Designing a minibinder against a grass pectinesterase inhibitor domain

This site asks a binder to cover a small nonpolar patch while accommodating the polar groups around it. The target, a pectinesterase inhibitor domain-containing protein from Pooideae, presents helices where alanine, leucine, isoleucine and valine lie among aspartates and an asparagine, along with a loop bearing histidines and another aspartate.

Target sequence: MRSARVPTGKLLLIAALTAFSPLNCADATPESTCKAAADIDKRVNYDFCVSKLLAHHDSTEADAWGLAQISALIGANNAGDAMEDIKALLAKPGTGEKERSVLGHAGDLYDRVATAFIVAHDHINMRRYAAGKEKVAETVGFVRQCDEAFAKAGVSSLLKRESADSVQLAIICTAITNLIK

Starting binder, 92 residues: DGVKYMKERSPRAMEQLFALPPGNEKIRMVVTIGFDRFLNKLHKDLQGKGPEERKAIEEEYKPRLVELEEELEERVEEIIEEVEAEEGGENQ

Predicted structure:
Amino acid sequence: MRSARVPTGKLLLIAALTAFSPLNCADATPESTCKAAADIDKRVNYDFCVSKLLAHHDSTEADAWGLAQISALIGANNAGDAMEDIKALLAKPGTGEKERSVLGHAGDLYDRVATAFIVAHDHINMRRYAAGKEKVAETVGFVRQCDEAFAKAGVSSLLKRESADSVQLAIICTAITNLIK
Amino acid sequence: DGVKYMKERSPRAMEQLFALPPGNEKIRMVVTIGFDRFLNKLHKDLQGKGPEERKAIEEEYKPRLVELEEELEERVEEIIEEVEAEEGGENQ
């Protein structure tokens, strides 16, 4: 059975001629948006923000509303990468028993991080910015629980980069969401 | 042309095609991440490529898109079965 082909029809785009007033089209760039985000929240790492947004396939055509959504997608993808890193660590014969127990719990927490970022993306898409930011805050909570699980078990975290990146993406997503008019 | 075809299969389009169950956040996460990662990988492979190389890469990715759609459908079915099993257990 072949899957159905994607429709090839196009919607005619009618460009508004003579829009002389200030353009409300997508003037934002990853660079200008990350700069504005860093200005309102000093925890934002500008270079990290620009690098992550520019790597995304939709970023060049997005306004602030789109870039906030894209930052949530990047956060979800980063959590997915963390889950793959955890799976790889669990497959290694040298991973100790304490580490395996923490890694299992960490996998569940990063699944919840990814889910919360996707729910945040959906809320931002629907213009529910407060609800979106609440979901972004949940991601930080799950990451912190993961960090605490390693510490409580007395083992060095195997997920330090993933943790730091997830928190940065949450900060960035919240800051960019606050820029949306 | 190839990039547009891939984007029409984006998470938003797939939500409409799958008619996803309301409120199932895990299904939304799996489908959305799956397609977003696929498009990011294609985007990365297209960087710095000329028109002929882009066409070749896009053609290579078309069968991978079909494989992704099949994998996501199977994963969604597994998630639905897991939810139904949990609901049955709760009725005890």

All structures and binding effects here are computed, and however plausible, none has been measured.

The starting binder meets the target mainly through helix 2, with some contact from helix 1. Each candidate mutates the working design, meaning the best binder so far, and is compared with it.

1. Pro11Lys in helix 1 and Ala56Arg in helix 3 are predicted to strengthen binding. Pro11 has no steady target contact, whereas Lys11 forms a salt bridge with target Asp58, and the pose shifts. Binder position 56 makes no lasting contact before or after. A positive charge suits the acidic loop residue, but the two mutations' shares cannot be separated. Both enter the working design.

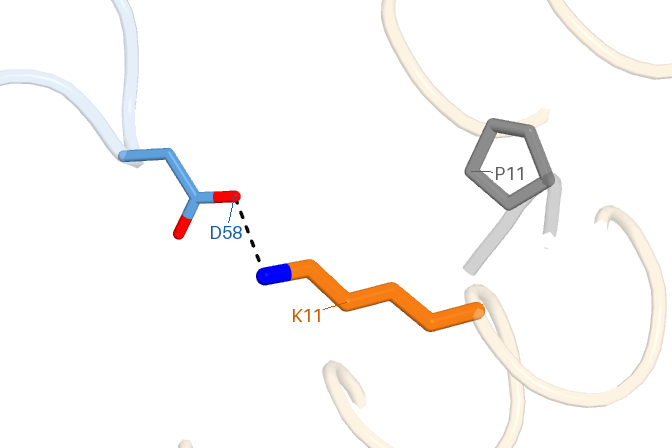
Pro11Lys near target Asp58, with the old binder laid onto the new pose, the old side chain gray, the new one orange and the target residue blue. Each close-up shows one of several predicted models, with close polar atoms joined by dashes; a bond that most other predictions lack is treated as absent in the text.

2. Thr32Ile and Ile33Met, both in helix 2, leave predicted affinity about the same. Position 32 still rests against target Ile118 and position 33 against target Ala76, so the nonpolar patch seems to accept either pair. Elsewhere, binder Arg37 gains packing with target Asn77, while Lys11 loses its salt bridge. Neither mutation is kept.

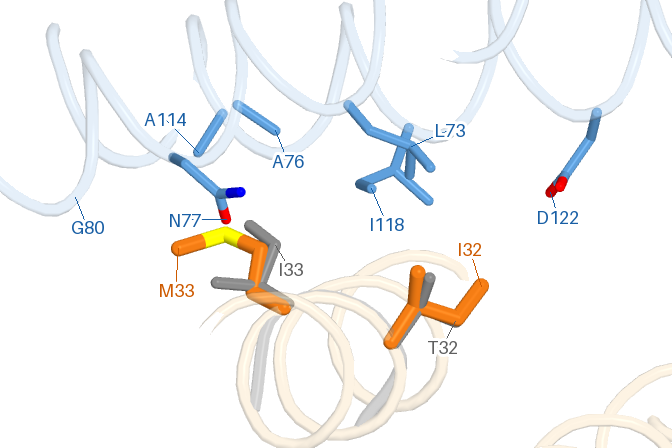
Thr32Ile and Ile33Met among target residues including Ala76, Asn77 and Ile118.

3. With Lys26Met and Thr32Val in helix 2, predicted affinity is much lower. Lys26 lies against target Asp111 and pairs with its charge, while neutral Met26 finds no steady partner. Val32 touches target Ile118 as threonine does, but lacks the hydroxyl. The lost salt bridge may contribute, though these contacts do not establish why the drop is so large. The working design stands.

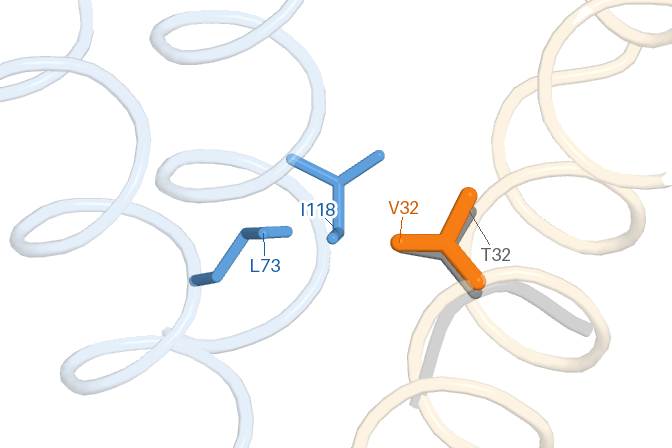
Thr32Val beside target Leu73 and Ile118.

4. Glu25Arg and Arg28Gln, early in helix 2, make little difference to predicted binding. Arg25 retains the contact with target Val119 and takes over Arg28's salt bridge to target Asp122. Gln28 hydrogen-bonds to that aspartate and meets target Ile118. Moving the positive charge may therefore be an even trade, although other contacts also change, including the loss of binder Lys11's bridge. The candidate is set aside.

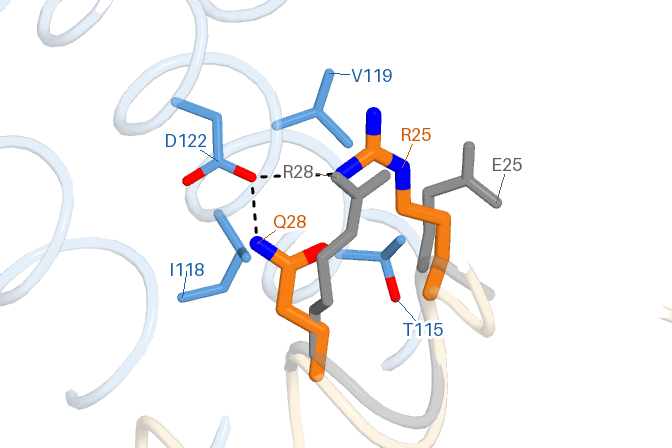
Glu25Arg and Arg28Gln with target Thr115, Ile118, Val119 and Asp122.

5. Met29Tyr and Asp36Ala in helix 2 are expected to hurt. Met29 covers target Ala114, Thr115 and Ile118; in a shifted pose, the larger tyrosine leaves Thr115 and adds target Ala76 and Met83. Asp36 hydrogen-bonds to target His56, His57 and Asn77 and lies against Leu73, whereas alanine only grazes His57. Removing that polar network is a plausible cause, though it is not tested alone. Both mutations are dropped.

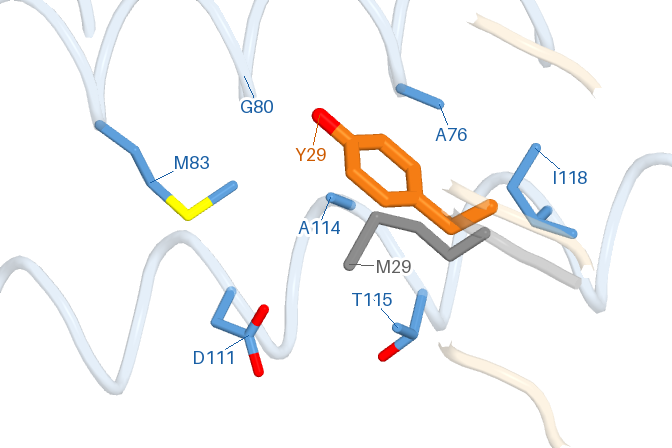
Met29Tyr among target residues including Ala76, Met83, Ala114 and Ile118.

6. Lys7Glu in helix 1, paired with Leu39Tyr in helix 2, is predicted to weaken binding. Lys7 lies along target His57, hydrogen-bonds to its backbone and forms a salt bridge with target Asp58. Glu7 holds none of these contacts, perhaps because the aspartate repels it. Tyr39 only brushes the His57 that leucine packs against, and the binder adopts a different pose. The working design is unchanged.

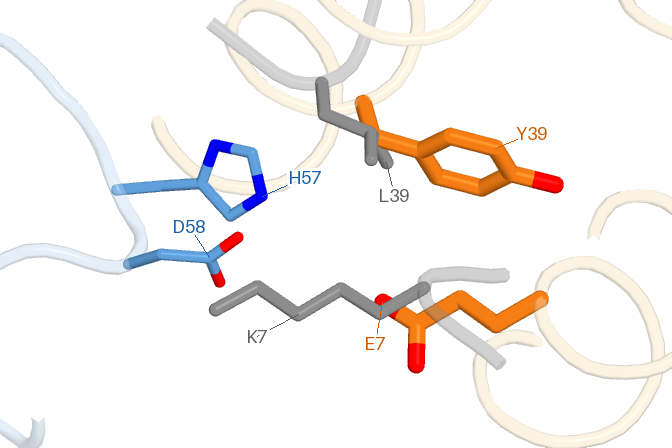
Lys7Glu and Leu39Tyr with target His57 and Asp58.

7. Predicted affinity for Arg28Phe with Leu39Glu, both in helix 2, is far lower. The candidate cannot be placed reliably, so its contacts are unknown. Phenylalanine cannot reproduce Arg28's salt bridge to target Asp122, and glutamate puts a charge where leucine meets target His57, next to acidic Asp58. Either could be costly, and neither is retained.

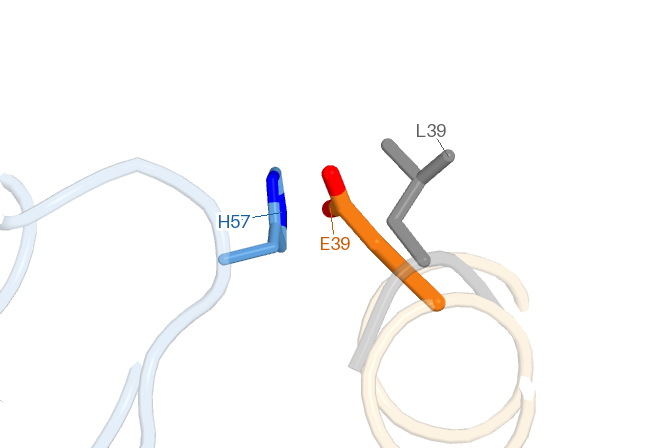
Leu39Glu near target His57, with the variant laid onto the earlier design's pose.

8. Phe18Leu in helix 1 and Pro21Leu in the following loop are expected to help. Leu18 gives up phenylalanine's contact with target Asp122, position 21 has no steady partner in either form, and binder Lys11 loses its bridge to target Asp58. The contacts do not explain the gain. Both mutations join the working design.

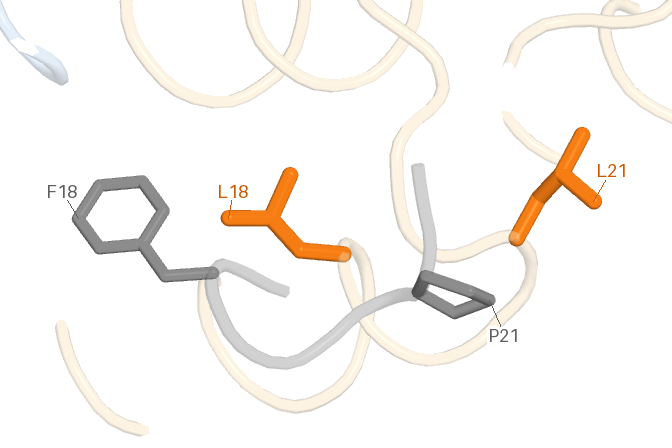
Phe18Leu and Pro21Leu, with no target residue near enough to draw.

9. Asp36Asn and Leu39Thr in helix 2 are predicted to weaken binding greatly. Asn36 keeps a hydrogen bond to target His56 but loses the one to Asn77, along with packing against His56 and Leu73. Thr39 still touches target His57, while binder Asn40 loses part of its hold on that loop. Since asparagine is close to aspartate in size, the carboxylate itself may matter, although Thr39 could share the blame. The candidate is discarded.

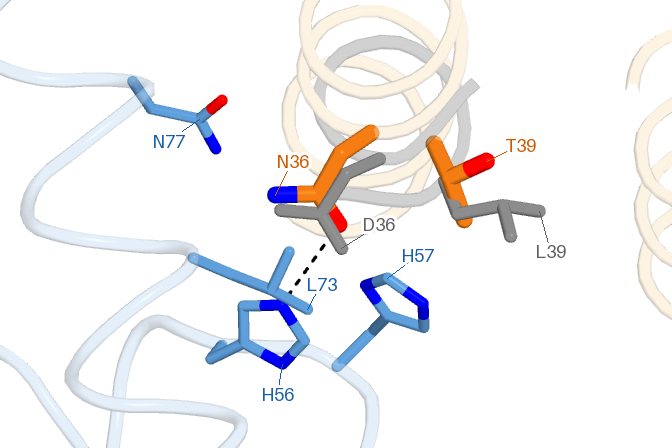
Asp36Asn and Leu39Thr with target His56, His57, Leu73 and Asn77.

10. Met29Gln and Arg37Phe in helix 2 give a much lower predicted affinity. Polar Gln29 leaves target Ala114 and Thr115, stays on Ile118 and hydrogen-bonds to Asp122. Phe37 rests on target Asn77 but cannot replace arginine's hydrogen bonds there or its salt bridge to target Asp81. The pose shifts, and binder Glu25, Lys26 and Thr32 lose contacts too, suggesting a disturbance along the helix. Neither mutation goes forward.

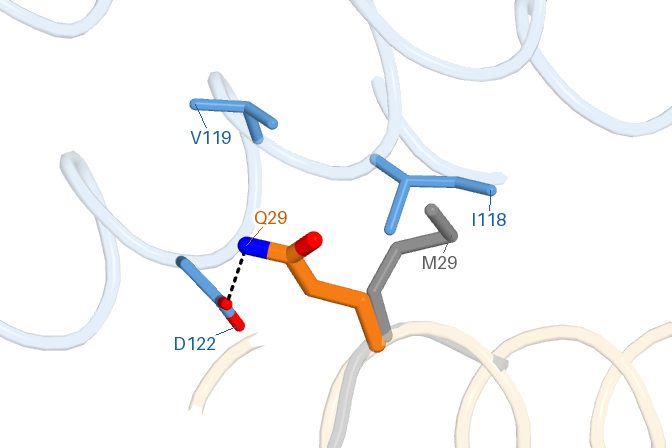
Met29Gln with target Ile118, Val119 and Asp122.

11. Met29Lys in helix 2 and Pro51Glu in helix 3 are expected to be roughly neutral. Lys29 preserves methionine's packing, hydrogen-bonds to target Thr115 and replaces binder Lys26 as the partner of target Asp111. Its long hydrocarbon stem apparently can stand in for methionine. Binder position 51 has no steady contact either way. The working design stays as it is.

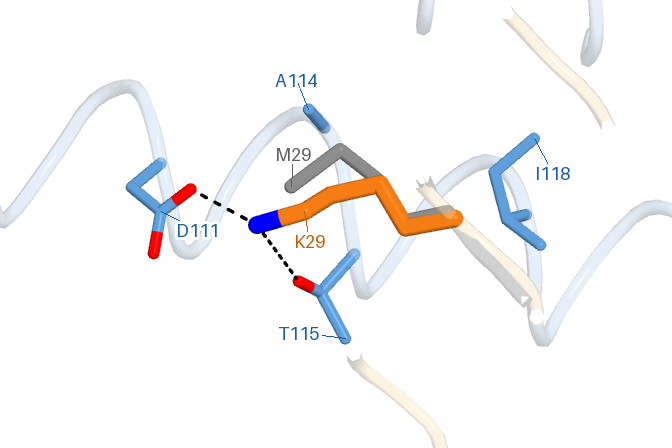
Met29Lys beside target Asp111, Ala114, Thr115 and Ile118.

12. Asp36Gln and Asn40Pro in helix 2 are expected to hurt badly. No dependable pose emerges. In the working design, Asp36 hydrogen-bonds to target His56 and Asn77, and Asn40 to target His57. Glutamine is longer than aspartate and uncharged, while proline removes the side-chain amide and may distort the helix. Both are rejected.

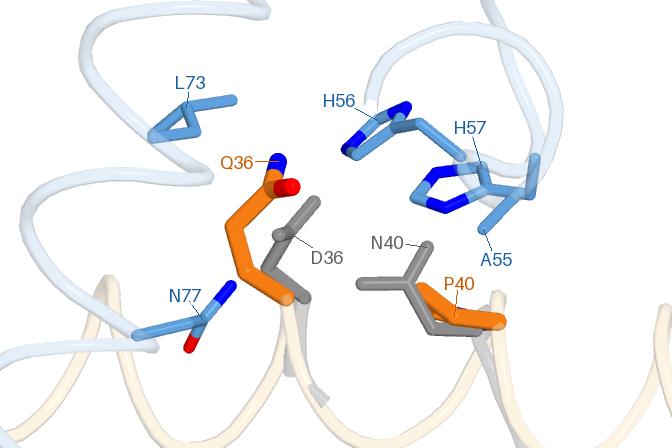
Asp36Gln and Asn40Pro laid onto the earlier design's pose, near target His56, His57 and Asn77.

13. With Lys26Ala and Met29Tyr in helix 2, predicted affinity is essentially unchanged. Ala26 loses the bridge to target Asp111, Tyr29 trades target Thr115 for Ala76, and binder Ile33 and Arg37 gain packing. The bridge thus seems dispensable here, possibly because the new packing compensates. Tolerance of Tyr29 also points toward Asp36Ala as the likelier problem in candidate 5. The pair is not adopted.

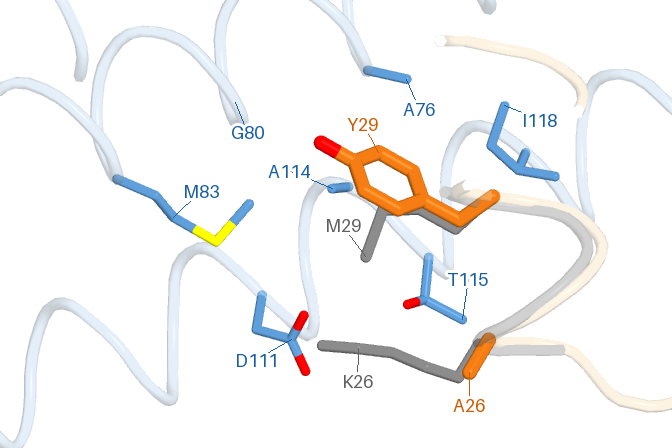
Lys26Ala and Met29Tyr with target residues including Ala76, Asp111, Ala114 and Ile118.

14. Leu18Phe, a reversion in helix 1, and Ile33Met in helix 2 are predicted to strengthen binding. Neither residue at 18 contacts the target steadily. Flexible Met33 keeps target Ala76 and also reaches Ile118. Target His57 now hydrogen-bonds to binder Asp36 in place of Asn40, and binder Arg37 gains packing with target Asn77. Fuller coverage of the nonpolar patch may help, but Met33 brings no gain alongside Thr32Ile in candidate 2, so any benefit appears to depend on context. Both mutations are carried forward.

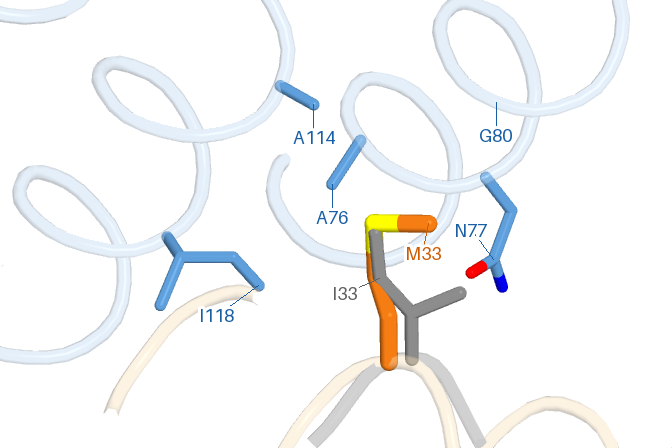
Ile33Met among target Ala76, Asn77, Gly80, Ala114 and Ile118.

15. Arg37Gln and His43Tyr in helix 2 have no clear effect on predicted binding. Gln37 still hydrogen-bonds to target Asn77 but forfeits the salt bridge to Asp81. Tyr43 spreads across target Ala55, His56 and His57, where histidine meets only His57. The broader contact may offset the lost charge pair. The working design is retained.

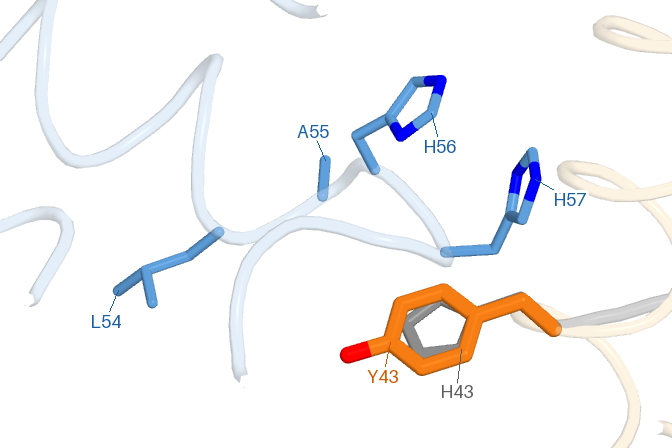
His43Tyr beside target Leu54, Ala55, His56 and His57.

16. Lys7Phe in helix 1 and Arg37Met in helix 2 lower predicted affinity sharply. The pose is too uncertain to assign contacts. Both mutations put nonpolar side chains in place of positive ones, which in the working design pair with target Asp58 and Asp81. Losing those polar interactions together is a reasonable explanation, and neither mutation is kept.

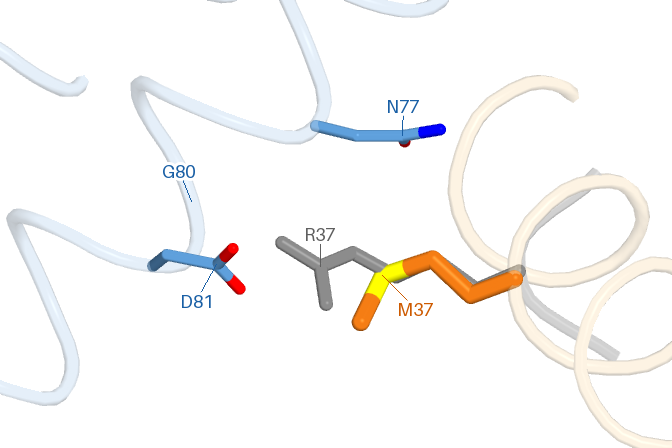
Arg37Met laid onto the earlier design's pose, with target Asn77, Gly80 and Asp81.

The best design is candidate 14, whose predicted affinity is far higher than the starting binder's and whose interface is modelled with confidence. It carries Pro11Lys, Pro21Leu, Ile33Met and Ala56Arg. Only Met33 among these contacts the target steadily, so direct contacts explain the improvement only in part.

Final sequence: DGVKYMKERSKRAMEQLFALLPGNEKIRMVVTMGFDRFLNKLHKDLQGKGPEERKRIEEEYKPRLVELEEELEERVEEIIEEVEAEEGGENQ

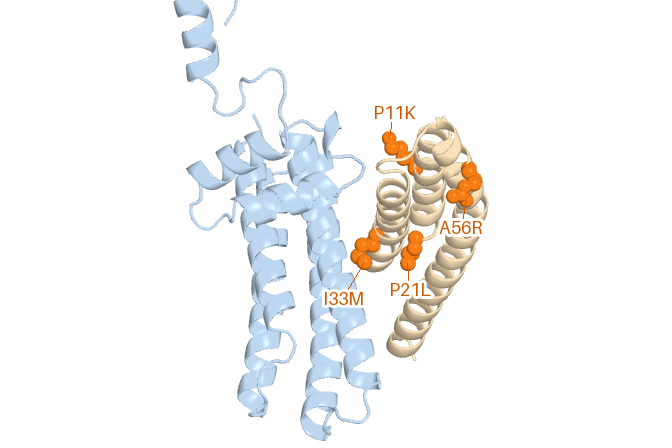
The final complex, with the target pale blue, the binder pale orange and the side chains that differ from the start as orange spheres.

The predictions favor a helix with a nonpolar center and polar flanks. Binder Met29, Thr32 and Met33 cover the patch around target Ala76, Ala114 and Ile118, and position 29 also accepts lysine or tyrosine in the pairs tried. Binder Asp36 appears the most important to preserve, with its hydrogen bonds to target His56, His57 and Asn77. Binder Leu39, Asn40 and a ring at 43 line the histidine loop.

Around that center, the favored design places Lys7, Lys26, Arg28 and Arg37 opposite target Asp58, Asp111, Asp122 and Asp81, respectively. The charges at 26, 28 and 37 can move or go when other contacts appear, though position 37 seems to need a polar partner for target Asn77. The predictions disfavor replacing Asp36, Lys7 or Leu39, putting nonpolar residues at 28 or 37, and placing proline at 40, with the caution that each of these lessons rests on paired mutations.